Swapping side chains on a minibinder for a GNAT acetyltransferase

A phenylalanine, on a strand at the very beginning of the target's chain, stood out in a site otherwise rich in polar and charged side chains. The target was a GNAT family acetyltransferase from Piscirickettsiaceae, or possibly one domain of it, and its partner was an 80-residue minibinder.

The target's sequence: MFIRNADQNDLTAITSLLEQLFSIEADFDFDAEKHQAALTHIIQETDCACIVAANNQNQVIGVCTAQWVYSTATGNKSAWIEDMVIDQAYRGQGIGQKLLNHIIEWCQQAGCGRAQLVYDLENTAAIEFYRKQDFKKTQLGVFSIPLHISNS

The starting binder: GLEKEIAELKGFIEQLEERYDSALAQYDEAVGKAKAGEDNEDVQRQIRTAARNMKNYLRVRKEVEEELAKVEAELERAQQ

Predicted structure:
């Protein structure tokens, strides 16, 4: 098992992994075309990372993404980690930890002062996974509002 | 077995070479556009993305080659 950056040839495989992720998250609907458009952007941009785990046949068996923004709170770059998913057949093998380690390395090389994520409050496995990786819960909550994209 | 794993790793190396060559071609094309006066943000993004991909595939190829060497040595010892 090897960790590498994604490229555009991985879009279909990563989209299939996201389908597994979104099938267990109540707040998201799967739309392959929408997800591939976002992945195309994330893969291209230097303020983003899309990291994959590949087996010996170069099949994508895991993914994680990150994007950084400037943060006035830290006075530096702050990364958002998203889309952590391991193919069901490959879970329990430490692949998530290796993906996260590479994402954290990317964040450090980009000059980020912190990395953070949102998680489903009922996903106890993910909560325990991130706690073992030294992530700390904050006192801050997350509010969201759906918006319509303006064509003007 | 070991022989199947060796074949898989060799195929993986070939795929990484193909991806590296594709990234190199994309890099050369984008640099050519920039030199010809088409130097905009899209061209600069193509240069950065292609360069990152070249570095990525070279690194991963070295890691896969190291694993292949280990498995080949293991097979050789098993045949003695």
């Amino acid at each position: 098992m090897f960790i590498r950056n994604a490229d555009q040839n991985d879009l279909t495989a990563i989209t299939s992994l996201l389908e597994q992720l979104f099938s267990i998250e109540a707040d998201f609907d799967f739309d392959a075309e929408k997800h591939q458009a976002a992945l195309t952007h994330i893969i291209q941009e230097t303020d983003c990372a899309c990291i994959v785990a590949a087996n010996n046949q170069n099949q994508v068996i895991g993914v994680c993404t990150a994007q950084w923004v400037y943060s006035t709170a830290t006075g530096n770059k702050s990364a958002w980690i998203e889309d952590m998913v391991i193919d069901q057949a490959y879970r329990g093998q430490g692949i998530g930890q290796k993906l996260l380690n590479h994402i954290i390395e990317w964040c450090q090389q980009a000059g980020c002062g912190r990395a953070q994520l949102v998680y489903d409050l009922e996903n106890t496995a993910a909560i325990e996974f991130y706690r073992k990786q030294d992530f700390k819960k904050t006192q801050l909550g997350v509010f969201s509002i759906p918006l319509h994209i303006s064509n003007s | 077995g070991l022989e199947k794993e060796i074949a898989e790793l060799k195929g993986f190396i070939e795929q990484l070479e193909e991806r590296y060559d594709s990234a190199l071609a994309q890099y050369d094309e984008a640099v050519g556009k920039a030199k010809a006066g088409e130097d905009n943000e899209d061209v600069q993004r193509q240069i950065r993305t292609a360069a990152r991909n070249m570095k990525n595939y070279l690194r991963v190829r070295k890691e896969v080659e190291e694993e292949l060497a280990k498995v080949e040595a293991e097979l050789e010892r098993a045949q003695q």

Every structure and outcome here came from computation, and none was measured.

The binder met the target with two helices. Helix 1 lay against that phenylalanine, F2, and the target's loop from N56 to N58. Helix 2 ran from the target's I43 to T46 stretch, along its first strand, and back to F2. Each variant was built on the best design so far, the incumbent, and compared with it.

Against the target, the N53M variant was predicted to perform worse than the incumbent. The binder's N53, on helix 2, had only grazed the target's A6 and D7, yet with methionine there the model found no reliable arrangement for the complex. Perhaps a long, nonpolar side chain fitted poorly beside this polar patch.

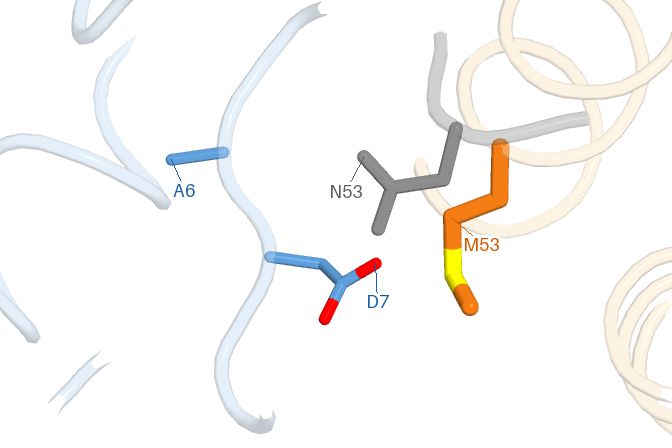
The binder's N53M swap beside target A6 and D7, with the old side chain in gray, the new one in orange and target residues in blue. Each close-up shows one of several predicted models, with close polar atoms joined by dashes; some don't hold up in repeat predictions, and the text doesn't count them.

N53D, at the same position, made no real difference to predicted complex formation. The aspartate brushed the target's N5 instead, and contacts appeared elsewhere, including a hydrogen bond from binder E5 to target N56. The position seemed to tolerate a short polar side chain, charged or neutral, and the starting design stayed on.

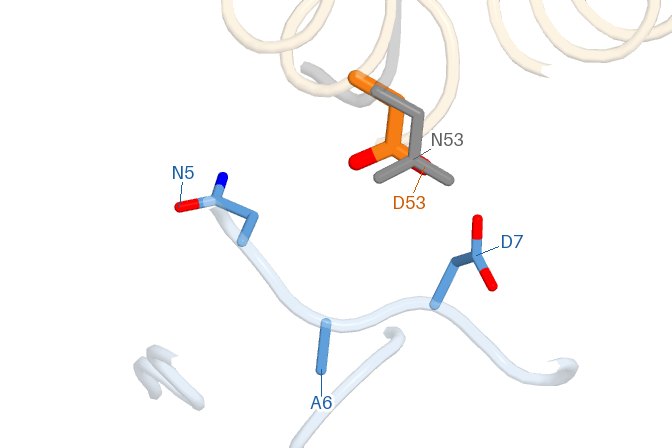
N53D on the binder, with target N5, A6 and D7.

The model suggested that E8V left affinity far lower than before. On helix 1, E8 had rested against the target's N56 and Q57 and hydrogen-bonded to Q57, whereas the valine variant could not be placed with confidence. Valine's side chain is shorter and cannot hydrogen-bond, so it probably offered little to this amide-rich loop.

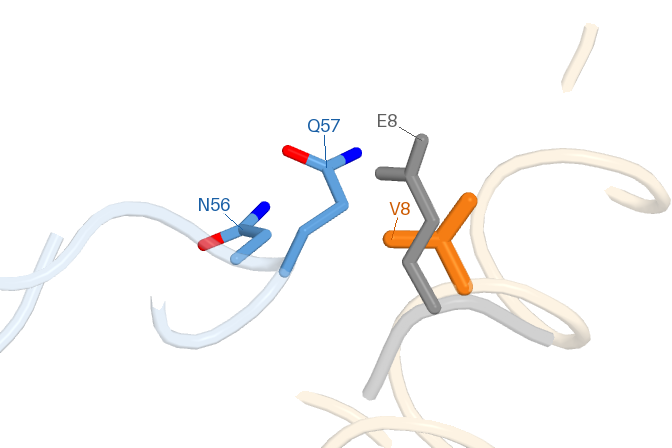
E8V on the binder, with target N56 and Q57.

V60E seemed to hurt predicted binding badly. The binder's V60, on helix 2, had packed against the target's R4. You might expect a glutamate to pair with that arginine, but no convincing complex emerged. Arginine also has a hydrocarbon stem, and a compact nonpolar neighbour may have suited it better.

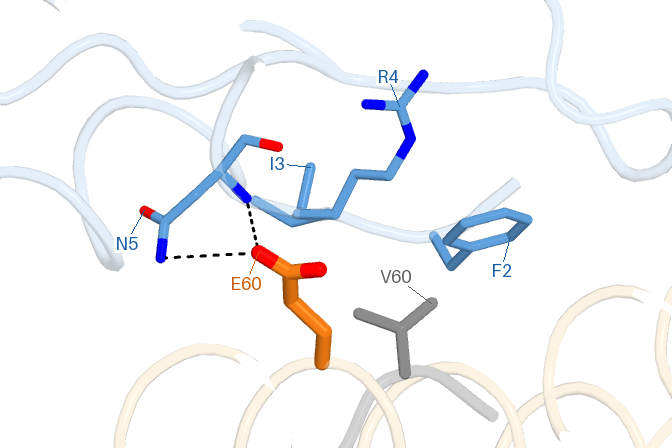
V60E on the binder, with the target strand from F2 to N5.

With V60Q in place, predicted binding was also far weaker than for the incumbent, and the pose was again uncertain. Glutamine is about the size of glutamate but neutral, so charge alone could not account for both results. More likely, either long polar side chain spoiled the close fit that valine made with the target's R4.

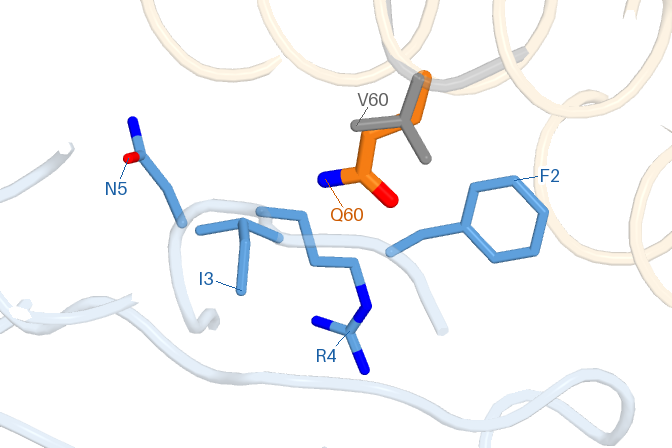
V60Q, laid onto the earlier design's pose, with target F2, I3, R4 and N5.

The T49V variant performed better against the target than the incumbent in the prediction. On helix 2, T49 had hydrogen-bonded to the backbone of the target's Q44, and valine packed against that residue instead. Elsewhere, binder E5 gained a hydrogen bond to target N56 and binder F12 reached target A54, while binder Y57 stopped packing against target D7. Valine is shaped like threonine with a methyl for the hydroxyl, so packing was apparently worth more here than the hydrogen bond. T49V was carried forward.

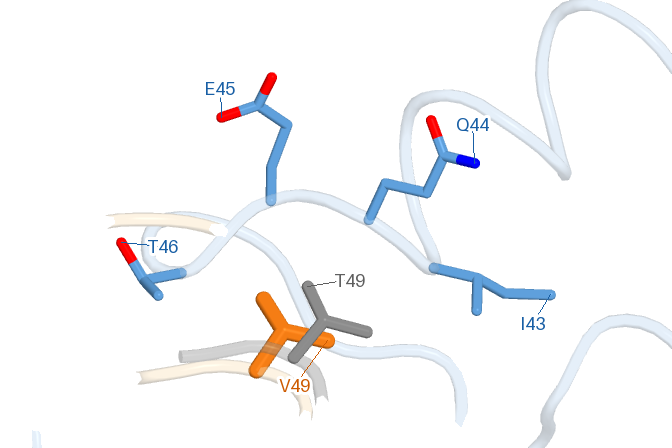
T49V on the binder, with target I43, Q44, E45 and T46.

For E63S, the computed consequence for complex formation was a loss. The binder's E63, on helix 2, lay against the target's F2, and so did the serine, but binder R52 lost its hydrogen bond to the backbone of target C48. The smaller side chain may have covered the ring less well, though the contacts did not establish that.

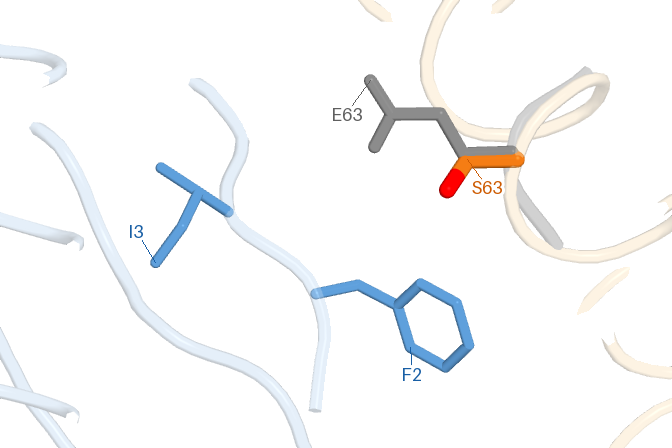
E63S on the binder, with target F2 and I3.

According to the model, L9V left affinity much lower than before. L9, on helix 1, had touched both F2 and N56 of the target, and with valine no dependable pose remained. Both side chains are hydrophobic, so the likely issue was shape, with leucine's extra length needed to span the strand and the loop.

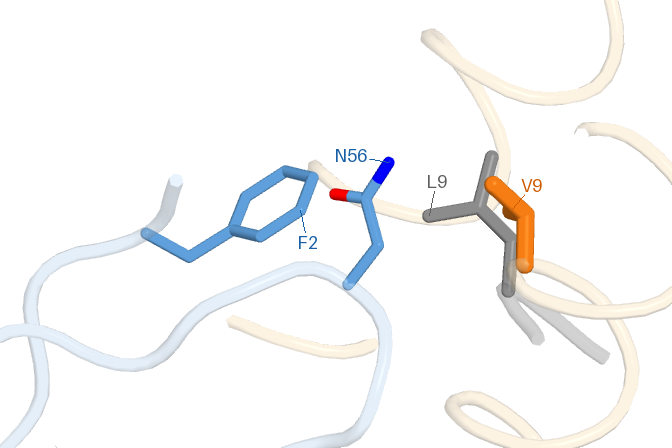
L9V on the binder, with target F2 and N56.

D21A appeared to help binding in the model. Neither aspartate nor alanine at this helix 1 position kept up any contact with the target, although binder Q15 now packed against target N58 and binder N53 hydrogen-bonded to target N5. Alanine favors a helix more than aspartate does, so the benefit may have been indirect. The incumbent now carried T49V+D21A.

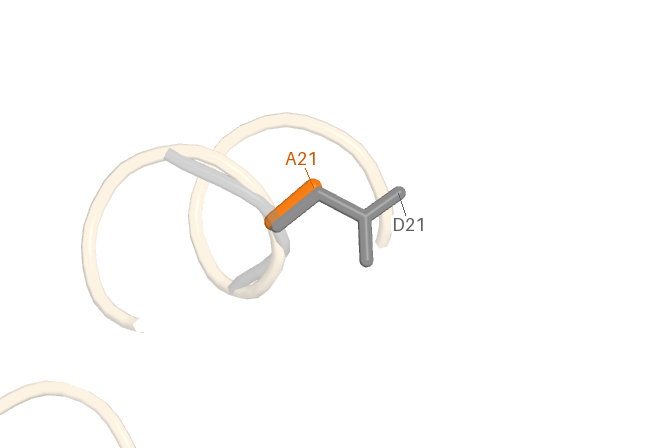
D21A on the binder, with no target residue near enough to draw.

With Q44R in the binder, predicted binding was about the same as for the incumbent. This helix 2 position had no lasting contact with the target before or after. Binder F12 picked up target N55, while the hydrogen bond from binder N53 to target N5 disappeared. The added charge apparently had little to act on, and the swap was not kept.

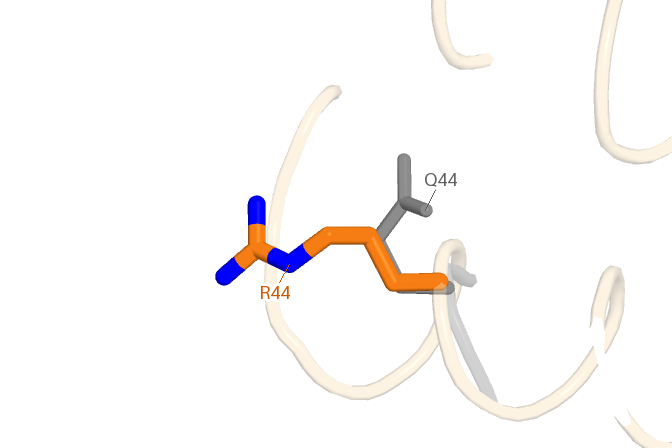
The binder's Q44R swap, with no target residue close enough to show.

Against the target, the F12L+R52H+E67D variant was predicted to do far worse than the incumbent, and it gave no trustworthy pose. On helix 1, F12 had nestled among the target's F2, A54, N56 and N58. On helix 2, R52 had hydrogen-bonded to the backbone of target I43, E45 and C48, and E67 had leaned on target F2. Every swap shortened a side chain at the interface, so lost reach was a plausible cause, but none could be blamed individually.

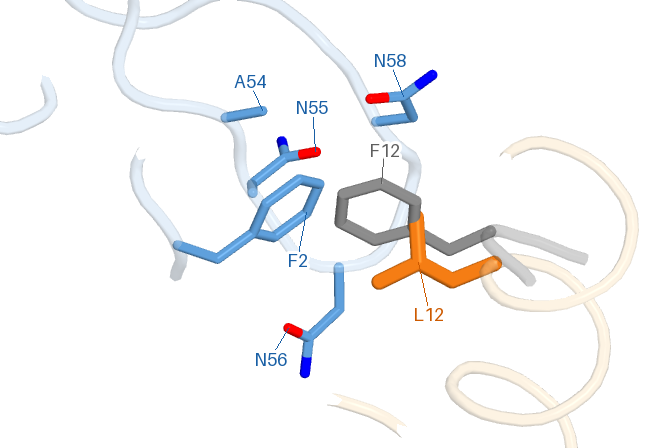
F12L on the binder, with target F2, A54, N55, N56 and N58.

R59S brought a large loss in predicted complex formation. The binder's R59, on helix 2, had hydrogen-bonded to the backbone of the target's I3, whereas serine made no persistent contact. Binder Q15 gained a hydrogen bond to the backbone of target Q57, but binder R45, R52 and N53 lost bonds to target Q44, C48 and N5, respectively. The long arginine may have helped seat the whole helix.

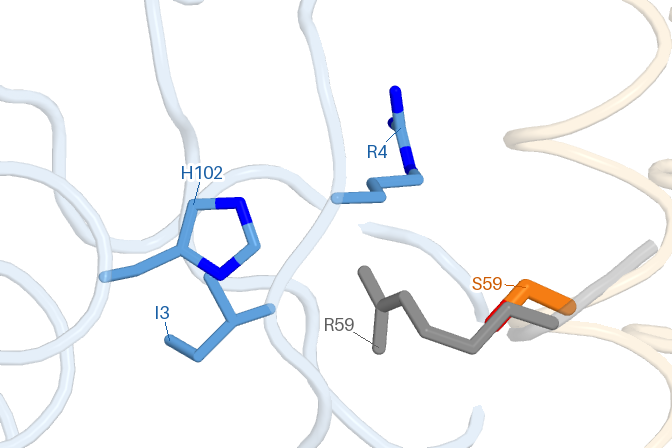
R59S on the binder, with target I3, R4 and H102.

The model suggested that Q15D+E29A+A51D left affinity higher than before. On helix 1, Q15 had packed against and hydrogen-bonded to the target's N58, which the aspartate hardly reached. Binder positions 29, on helix 1, and 51, on helix 2, had no sustained target contact in either form. The new contacts lay along helix 2, where R48 met target T46, V49 met target E45, and Y57 hydrogen-bonded to the backbone of target N5. That helix may have settled more snugly, though no single swap could take the credit. All three joined the incumbent.

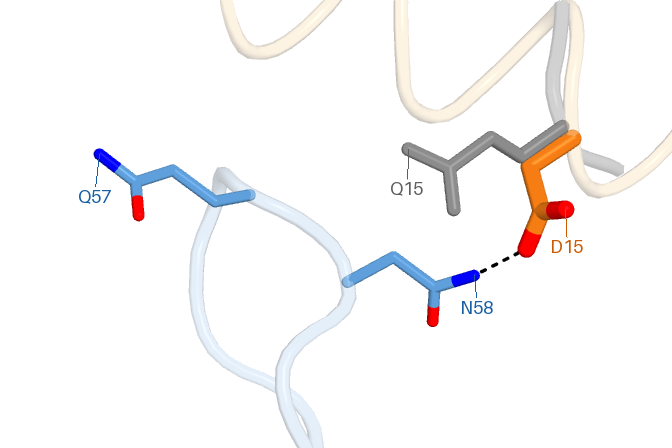
Q15D on the binder, with target Q57 and N58.

R19D seemed to do severe harm to modelled binding. The binder's R19, on helix 1, had formed salt bridges with the target's D7 and D10, despite lying near the target's positive R4. With aspartate, the complex could not be modelled confidently. Reversing the charge presumably traded those bridges for repulsion, outweighing any attraction to R4.

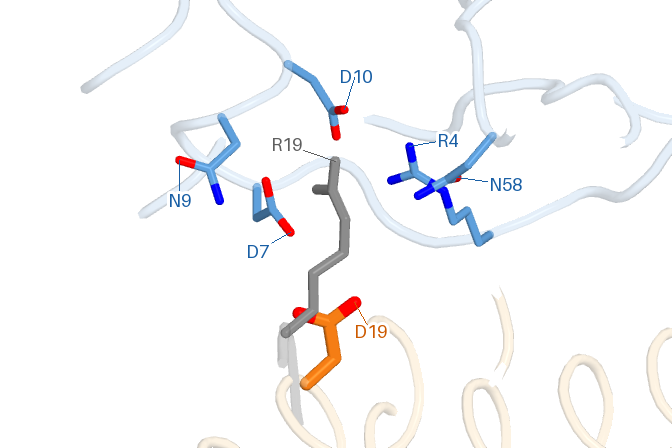
R19D on the binder, with target R4, D7, N9, D10 and N58.

With R19K+Y57L+E67L in place, binding was expected to be far weaker than for the incumbent, and no clear pose emerged. Lysine kept the charge of binder R19 but lacked the broad guanidinium group that had bridged target D7 and D10. Leucine could not supply the hydrogen bonds from binder Y57 to target D7 and the N5 backbone. The other leucine replaced E67 beside target F2, a reasonable pairing in principle, but the three effects could not be separated.

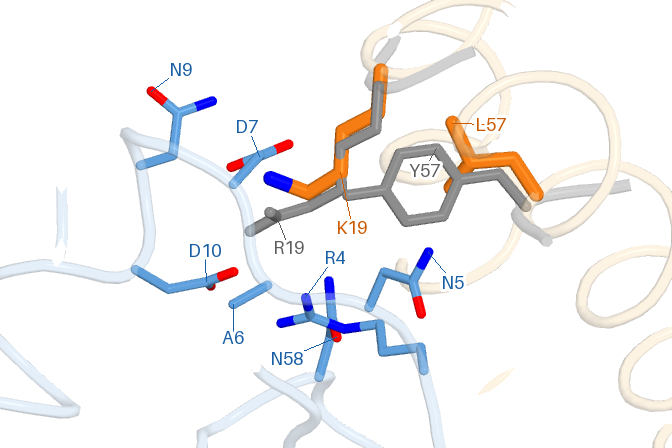
R19K and Y57L, laid onto the earlier design's pose, with target residues including R4, N5, D7 and D10.

The E5F+F12R+R19M variant performed far worse than the incumbent in the prediction, with no reliable placement on the target. All three swaps fell on helix 1. E5F removed a hydrogen-bonding partner for target N56, F12R put a charge where a ring had lain against target F2 and A54, and R19M removed the charge facing target D7 and D10. Any of them could have contributed.

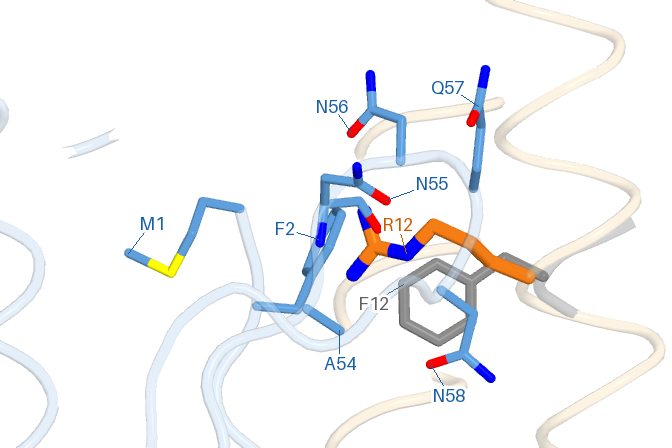
F12R, laid onto the earlier design's pose, with target residues including F2, A54, N56 and N58.

The best design overall therefore carried Q15D+D21A+E29A+T49V+A51D. It was predicted to bind far better than the start, with a confidently modelled interface.

Its sequence: GLEKEIAELKGFIEDLEERYASALAQYDAAVGKAKAGEDNEDVQRQIRVADRNMKNYLRVRKEVEEELAKVEAELERAQQ

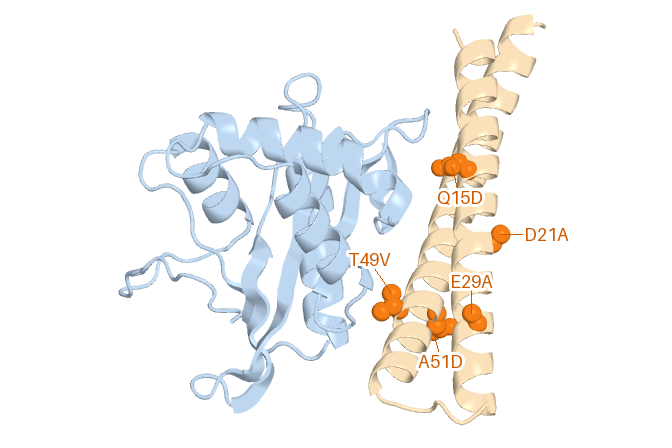
The whole final complex, with the target in pale blue, the binder in pale orange and side chains that differ from the start as orange spheres.

So what did this target want from a binder? The predictions favored generous cover for its F2, supplied by the binder's L9, F12, E63, V64 and E67. They favored hydrogen-bonding side chains, binder E5 and E8, at the target's N56 and Q57, and a positive one, binder R19, facing its D7 and D10. On helix 2, they preferred compact valines at 49 and 60, with R45, R52, N56 and Y57 bonding to the target's backbone. They also preferred arginine to serine at binder position 59, although its backbone bond was not among the final contacts, and alanine to aspartate at 21, outside the interface.

The changes to avoid in the binder, as far as these predictions went, were shortening the side chains at 8, 9, 59 or 63, reversing the charge at 19, putting methionine at 53, and placing a long polar residue at 60, even with a target arginine next door.